# Editing a nanobody against a STAS/SEC14 domain protein

The surface this nanobody covers is a mostly hydrophobic patch of helices, strands and loops on a STAS/SEC14 domain-containing protein from Hymenobacteraceae, with acidic residues along one helix. The binder meets it mainly through CDR3. All structures and binding effects here are computed predictions, not lab measurements.

Target sequence: MEQQVRLKKVFGDVFFTATRINNGSILYAQWFGVQSVETVKEGGYKMLDMIKEQPCAKLLNCNRNVVGSWDMALDWAESTWTPLMKEAGLRYLAQVLPSSFYATLTIESLIQHIGNDLEIRIFEDNEEAEAWLLSVGK

Starting nanobody: QVQLVEYGGGSVQAGGYLRLSCVASGSISSFNVMGWYRQAPGKERELVASITNGGGTNYADSVKGRFTISRDNAKNTVYLQMNSLKPEDTAVYYCAALYVLFMAPIYWGQGTQVTVSS

Computed backbone of the complex, before any changes:
């Protein structure tokens, strides 16, 4: 198993982890607790660094344990993070969201293409997300 | 700061029509999903229709064939054309928007009343 990256707040609470799974073909990121613009950027840039260091086209991004809102970082995510991740080779993004978000919006309508090269899908659990990521790019 | 404002609610007779619109403003240039929910007195909020920025749509069974959702991405606006209205469509209609790239809350409008009299 590759070494897990763990990012911590000032008082030691882990807010983000990332590790390579499936022999490095999938980057698995997890977020925990309350996020801020600073923590979101820190984790987002860490993901970018990891993909640049060892290219990976598939990201499993788990938000099941996130508390509250991080909407102040969304402009940065759209304008900066997404273009950089696509340039670094990201092609498939599985978003795992809390059940409350999943139940609010119908999953069948949430397949998302950003440009010609990045596909985003939303899942309620990590097992379905990983299964999809294993099925693409073959 | 994201704000959603609904327009177009009102009172109509059964069999009539209304068109709702929702304008999104703020720091986000586009939303991945926009949609309409409704809540009748004493009932839980329910999905009416949703639409992705790629044009994929989904409808509640109770409105299929009568309601049409559409969006204008350049104006960050979503529309709900409501035809063949029935008294059971009476509710407060809420616009909702979601940016799914990172974890964001579902953004909600303040709601607009739709009343359908028999």
């Amino acid at each position: 198993m590759e070494q897990q990256v763990r990012l911590k707040k000032v008082f030691g609470d882990v807010f983000f982890t990332a590790t390579r799974i499936n022999n490095g073909s999938i980057l698995y990121a997890q977020w925990f607790g309350v996020q801020s613009v600073e923590t979101v950027k820190e984790g987002g840039y860490k993901m970018l660094d990891m993909i640049k260091e060892q290219p990976c086209a598939k990201l499993l991004n788990c938000n099941r344990n996130v508390v509250g809102s991080w909407d102040m970082a969304l402009d940065w995510a759209e304008s900066t993070w997404t273009p950089l991740m696509k340039e670094a080779g990201l092609r498939y993004l599985a978003q795992v969201l809390p059940s409350s978000f999943y139940a609010t919006l119908t999953i069948e309508s949430l397949i998302q293409h950003i440009g010609n090269d990045l596909e985003i899908r939303i899942f309620e659990d990590n097992e379905e997300a990983e299964a999809w990521l294993l099925s693409v790019g073959k | 700061q994201v704000q959603l404002v609904e327009y177009g609610g009102g009172s109509v007779q059964a069999g009539g029509y209304l068109r709702l619109s929702c304008v999104a403003s703020g720091s986000i240039s586009s939303f991945n999903v926009m949609g309409w929910y409704r809540q009748a007195p004493g009932k839980e909020r329910e999905l009416v229709a949703s639409i992705t920025n790629g044009g994929g749509t989904n409808y509640a069974d109770s409105v299929k064939g009568r309601f049409t959702i559409s969006r204008d991405n350049a104006k960050n606006t979503v529309y709900l054309q409501m035809n063949s209205l029935k008294p059971e469509d009476t509710a407060v209609y809420y616009c909702a928007a979601l940016y799914v790239l990172f974890m964001a809350p579902i953004y909600w409008g303040q709601g607009t009343q739709v009343t359908v009299s028999s």

Numbering is sequential along each chain, with no antibody scheme applied. Edits are always to the binder, and each mutant is built on the best design so far.

## 1. S27Y/T52V

S27 in CDR1 grazes target D75, and T52 in CDR2 grazes target S109 and L110. Predicted affinity is essentially unaltered, so the starting design stays. The tyrosine only brushes target L74 and D75, and the valine I111, suggesting that both are too peripheral to add much.

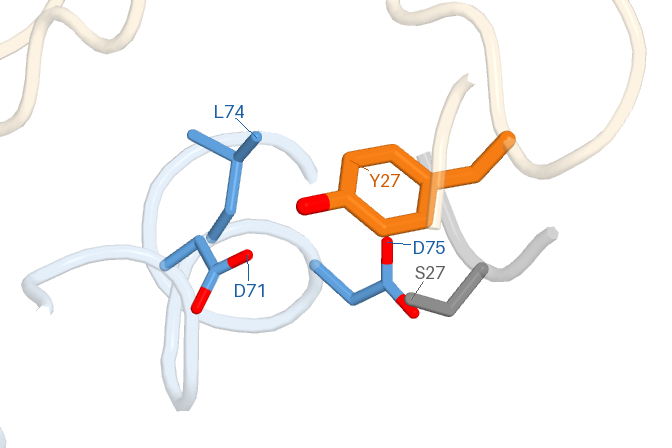
S27Y near target D71, L74 and D75, with the old side chain gray, the new one orange and target residues blue. Each close-up shows one of several predicted models, with close polar atoms joined by dashes; some don't hold up in repeat predictions, and the text doesn't count them.

## 2. F102Y/I106Y

In CDR3, F102 sits in a target pocket lined by V40, M47, W70, W76, A77 and W81, while I106 rests against target F101 and T104. With these edits, the binder's predicted hold loosens, and both are dropped. No reliable complex emerges. Burying a hydroxyl in that greasy pocket may be costly, though I106Y could also be responsible.

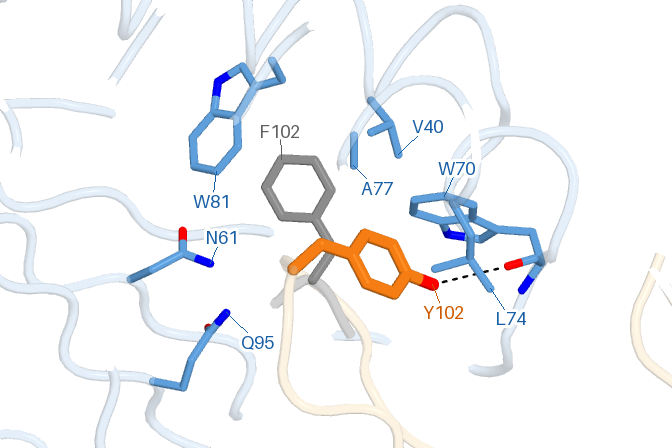
F102Y with target V40, W70, A77 and W81.

## 3. F102L/P105S

F102 occupies that same pocket, and P105 in CDR3 lies against target S69 and D71. Here predicted binding gets better, and both edits carry forward. L102 contacts target W31, M47, W70 and W81, and its backbone hydrogen-bonds to N61 and Q95. Binder S105 hydrogen-bonds to target D71. A smaller hydrophobe may let the loop settle into these polar contacts, but neither edit is tested alone.

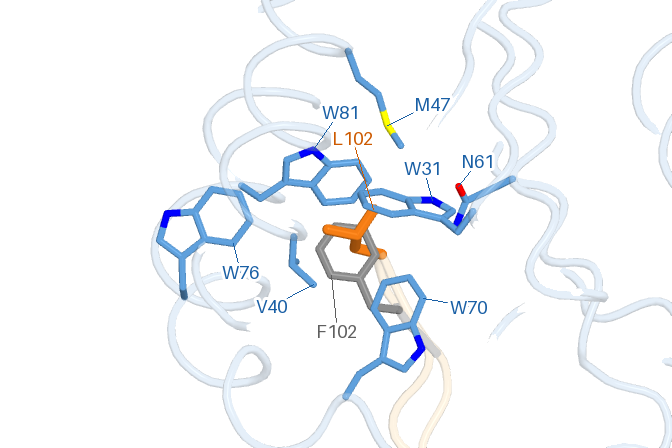
F102L with target W31, M47, N61, W70 and W81.

## 4. Y99N/V100Q

In CDR3, Y99 lies over target L74 and E78, bonding to the E78 backbone, and V100 touches target Q95 and I122. Judged against the best design so far, the pair confers diminished predicted binding and is discarded. The model cannot place the binder with confidence, plausibly because small polar amides substitute poorly for ring and branched hydrophobic surfaces.

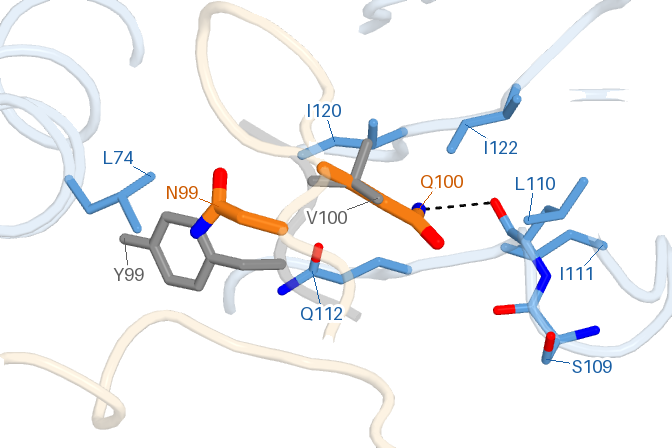
Y99N/V100Q with target L74, Q112, I120 and I122.

## 5. M103W/A104L

Further along CDR3, M103 now touches target W70 and L74, and A104 touches target L97 and F101. The computed result is no net effect on binding, so neither edit is kept. The tryptophan retains W70 and the leucine retains both of alanine's partners. There seems to be room for bulk here, but these side chains find no new partners.

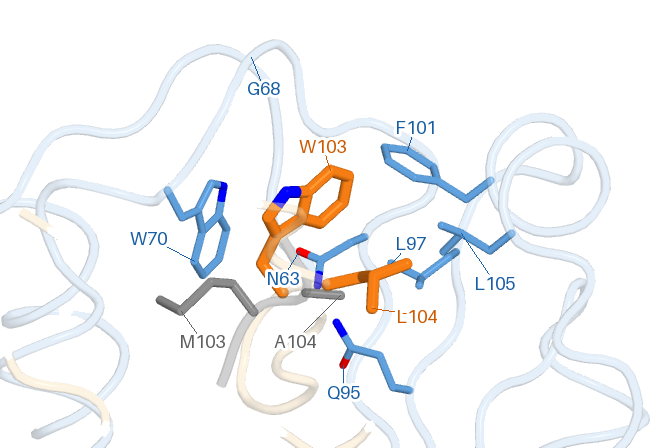
M103W/A104L with target W70, L97 and F101.

## 6. V33S/L98F

V33 in CDR1 contacts target L110, and L98 in CDR3 contacts target F101. This mutant's predicted affinity is about the same, and it is set aside. Binder F98 spreads across target F101, L105 and L110, while S33 makes no lasting contact. A gain and a loss may be cancelling.

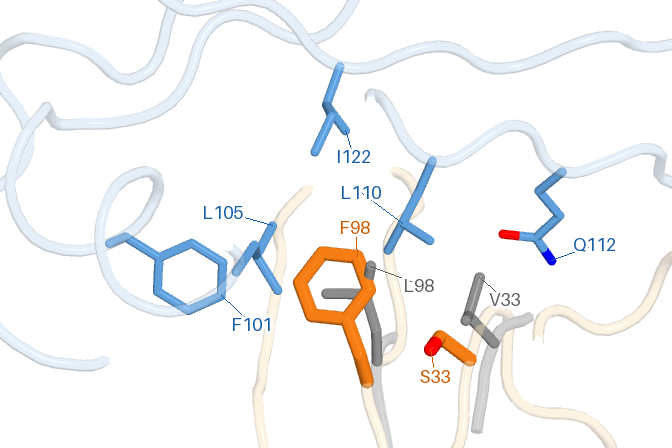
V33S/L98F with target F101, L105 and L110.

## 7. A104P/S105P

A104 sits against target L97 and F101, and S105 hydrogen-bonds to target D71. Predicted affinity is compromised, so the edits go no further. The binding geometry is uncertain. The starting design accommodates proline at 105, so I suspect the one at 104, or the stiffness of two in a row.

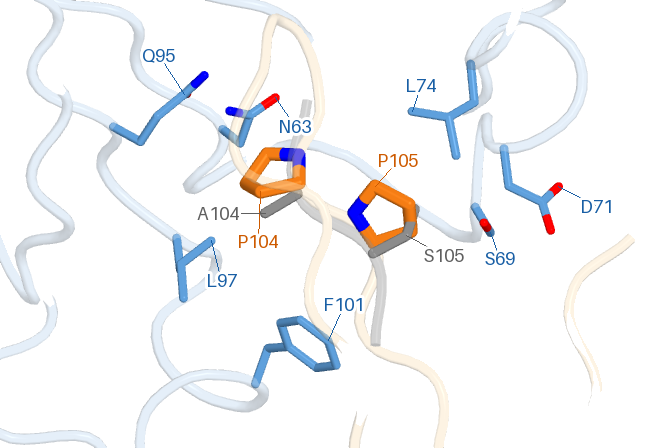
A104P/S105P with target D71, L97 and F101.

## 8. L101D/L102R

L101 in CDR3 touches target E78, T82 and I114, and L102 fills the tryptophan-lined pocket. The modelled hold on the target loosens sharply, and the mutant is rejected. No trustworthy arrangement is found. Burying charges means stripping away their water, and the aspartate may also be repelled by target E78.

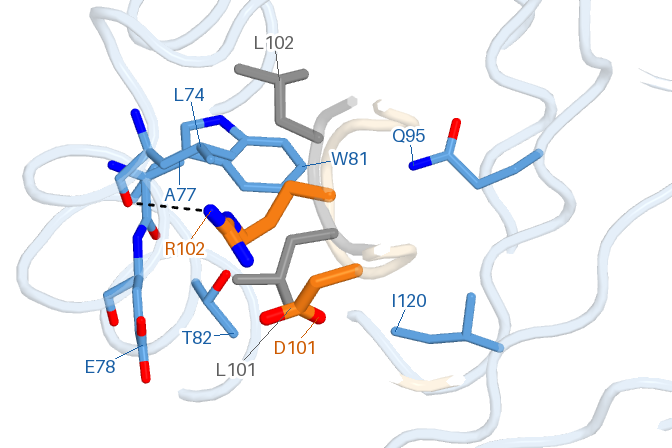
L101D/L102R with target E78, W81, T82 and I120.

## 9. N32Y/L102S

N32 in CDR1 rests against target Q112, and L102 is the pocket residue. Predicted binding gets worse, and neither edit stays. Again the binder has no dependable placement. Serine would probably leave the pocket underfilled, although the tyrosine's share of the loss is unknown.

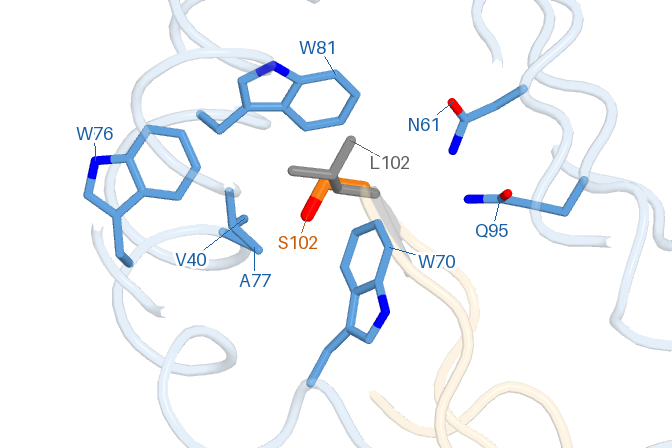
L102S with target V40, W70, W76 and W81.

## 10. L102K/A104K

L102 contacts target W31, M47, W70 and W81, and A104 contacts target L97 and F101. This pair confers greatly diminished predicted binding and is dropped. Without a credible complex, I can only infer that charged amines suit such nonpolar surroundings badly.

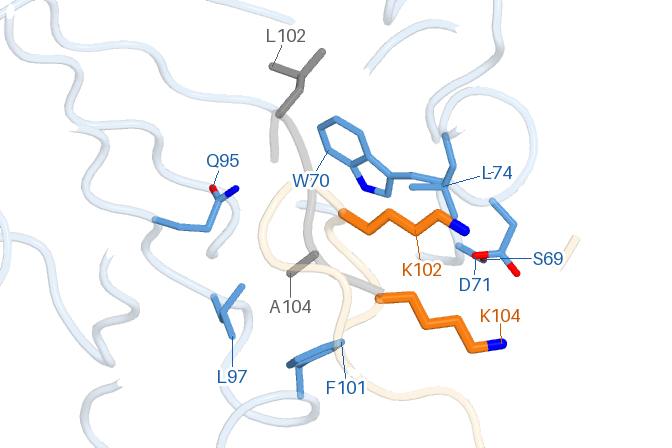
L102K/A104K laid onto the earlier design's pose, with target W70, L97 and F101.

## 11. N53R/S105I

N53 in CDR2 only skims target Q112, while S105 hydrogen-bonds to target D71. What follows in the model is enhanced binding, and both edits are adopted. R53 forms a salt bridge with target E78, and binder I105 trades the hydrogen bond for packing against target D71 and L74. Either could help: this charge has an acidic partner, and isoleucine offers more nonpolar surface.

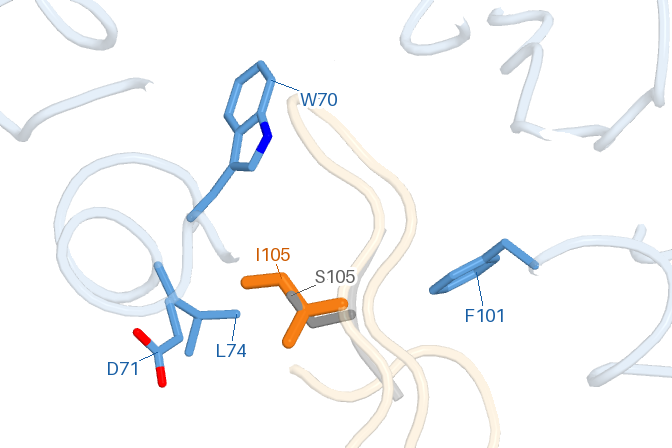
S105I with target W70, D71, L74 and F101.

## 12. S30I/L101I

S30 in CDR1 hardly reaches target E78. L101 now touches target T82 and I120, with a backbone bond to Q95. The mutant's predicted affinity is higher, making it the best design so far. I30 lies against target L74 and E78, while I101 keeps only I120. The added helix coverage is the likelier explanation, though the edits are not separated.

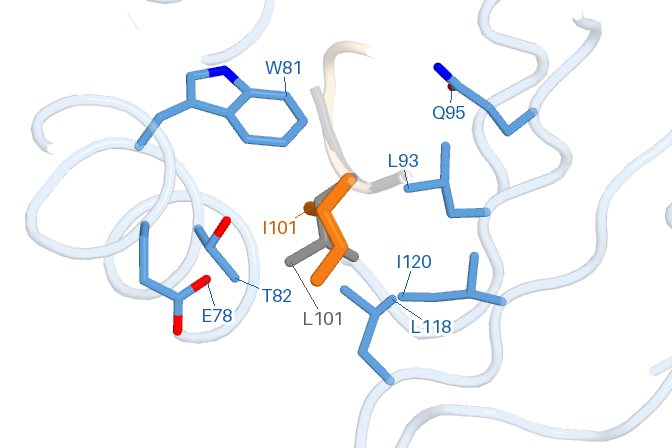
L101I with target T82, Q95 and I120.

## 13. N32T/L98N

At this stage N32 just brushes target I114, and L98 contacts target L105. Predicted affinity is compromised, so both are left behind. T32 reaches target Q112, but N98 makes scant contact with target L105, and the binder's framework Y37 stops packing there too. Thinning that hydrophobic cluster probably outweighs the new contact.

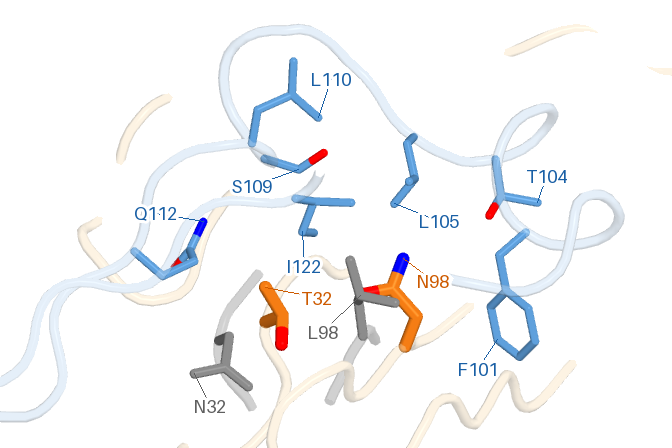
N32T/L98N with target F101, L105 and Q112.

## 14. R53K/Y99A

R53 pairs with target E78. Y99 covers target L74 and E78 and hydrogen-bonds to both the side chain and backbone of E78. The predicted hold loosens, and the edits are discarded. K53 preserves the salt bridge, whereas A99 retains only L74, which points toward the missing tyrosine.

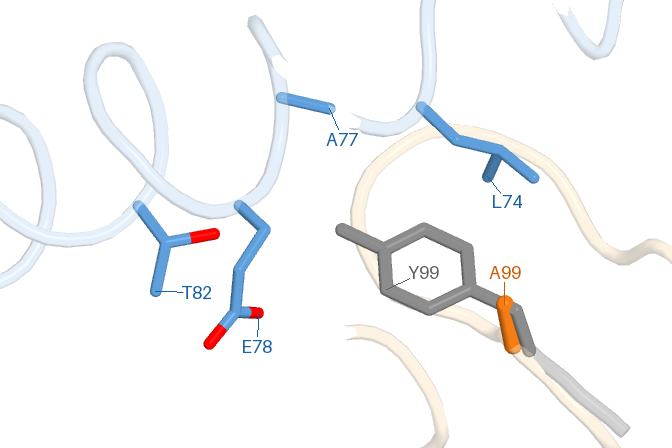
Y99A with target L74, A77 and E78.

## 15. I30N/I101K

I30 touches target L74 and E78, and I101 touches target I120. Modelled binding gets worse, so both isoleucines stay. The binder sits differently: N30 has no stable contact, and K101 merely skims target E78, Q112 and I120. The R53 salt bridge also goes, as does L102's contact with target W31. These hydrophobes may help position their neighbors.

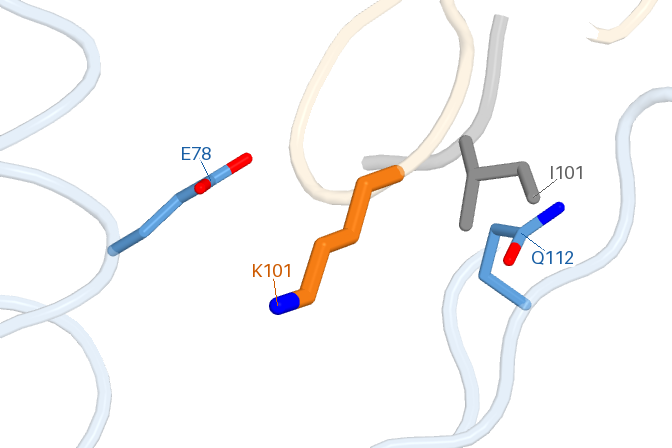
I101K with target E78 and Q112, the old binder laid onto the new pose.

## 16. Y99L/Y107M

Y99 spans target L74 and E78, while Y107 in CDR3 hydrogen-bonds to target D71 and touches L74. Against the best design so far, predicted binding is greatly diminished, and the pair is rejected. L99 keeps only L74, which M107 scarcely reaches. The hydrogen bonds to both acids vanish, suggesting that hydrophobicity alone cannot replace these tyrosines.

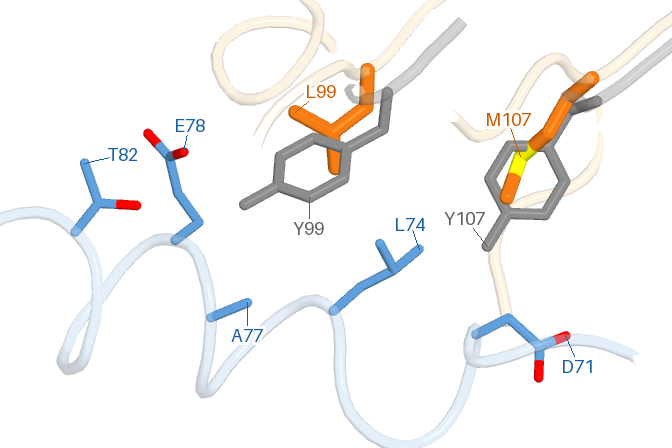
Y99L/Y107M with target D71, L74 and E78.

## 17. N58Q/Y99R

N58 in CDR2 has no consistent contact, and Y99 lies along target L74 and E78. The predicted consequence is impaired binding, so neither is retained. Q58 grazes target T106 and I107. R99 forms salt bridges with target D75 and E78 and bonds to the L74 backbone. Those favorable-looking contacts don't explain the loss, though I30 does lose target E78 and I101 loses target I120.

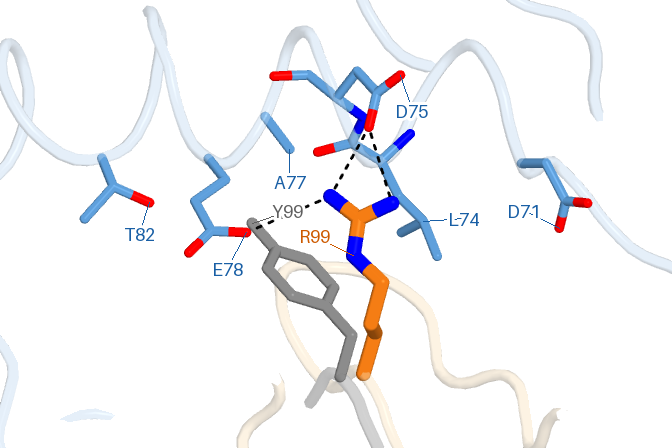
Y99R with target L74, D75 and E78.

## 18. L98F/A104Y

L98 touches target L105, while A104 touches target F101 and bonds through its backbone to target N63. Predicted affinity is higher, and both edits are kept. F98 covers target F101, T104 and L105. Y104 nestles among target N63, V66, W70, P98 and F101, hydrogen-bonding to the V66 backbone and, through its own backbone, to W70. Tyrosine seems to fill this recess while satisfying its hydroxyl. L98F gave no net gain alongside V33S, but that does not rule out a contribution here.

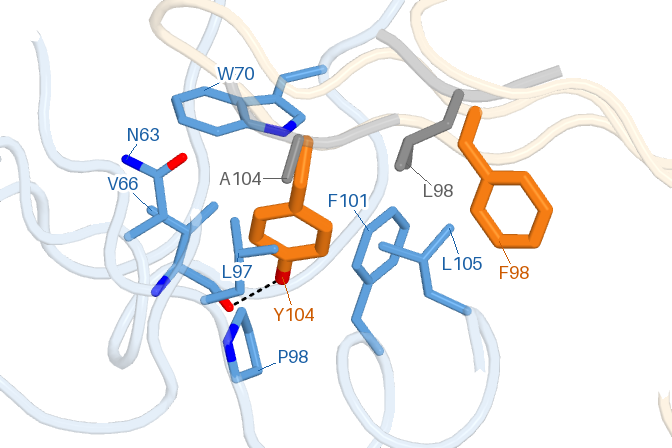
L98F/A104Y with target V66, W70, P98, F101 and L105.

## What this target wants from a binder

The best design overall is mutant 18, which carries S30I/N53R/L98F/L101I/F102L/A104Y/P105I relative to the start. It is predicted to bind far better, with a confidently modelled interface.

Final sequence: QVQLVEYGGGSVQAGGYLRLSCVASGSISIFNVMGWYRQAPGKERELVASITRGGGTNYADSVKGRFTISRDNAKNTVYLQMNSLKPEDTAVYYCAAFYVILMYIIYWGQGTQVTVSS

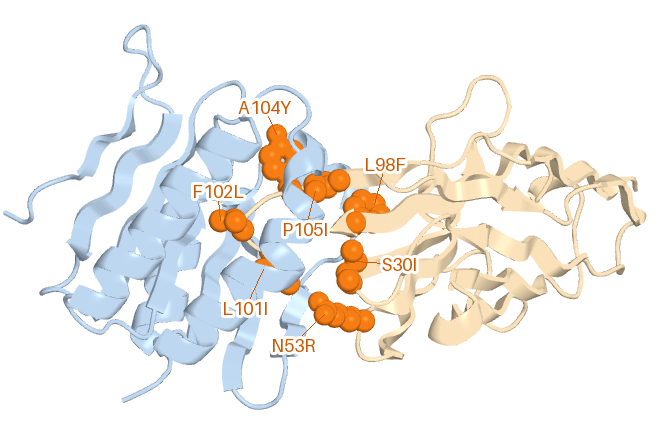
The final complex, with the target pale blue, the binder pale orange and side chains that differ from the start as orange spheres.

The predictions favor a hydrophobic CDR3 core. That means leucine at binder 102 in the target's W31/M47/W81 pocket, with its backbone bonded to N61, N63 and Q95, and branched hydrophobes at 100 and 101 facing target I122 and I120. Binder 98 suits a large hydrophobe against target F101 and L105, and 104 suits a tyrosine reaching toward target V66 and P98.

Along the target helix bearing D71, L74 and E78, they favor isoleucines at binder 30 and 105, tyrosines at 99 and 107 that both pack and hydrogen-bond, and arginine at 53 opposite E78.

They disfavor charged residues at binder 101, 102 and 104, polar replacements at 98, 100 and 102, consecutive prolines at 104 and 105, and replacing Y99, even with a residue that forms salt bridges. Since every edit comes paired with another, these single-position preferences remain inferences.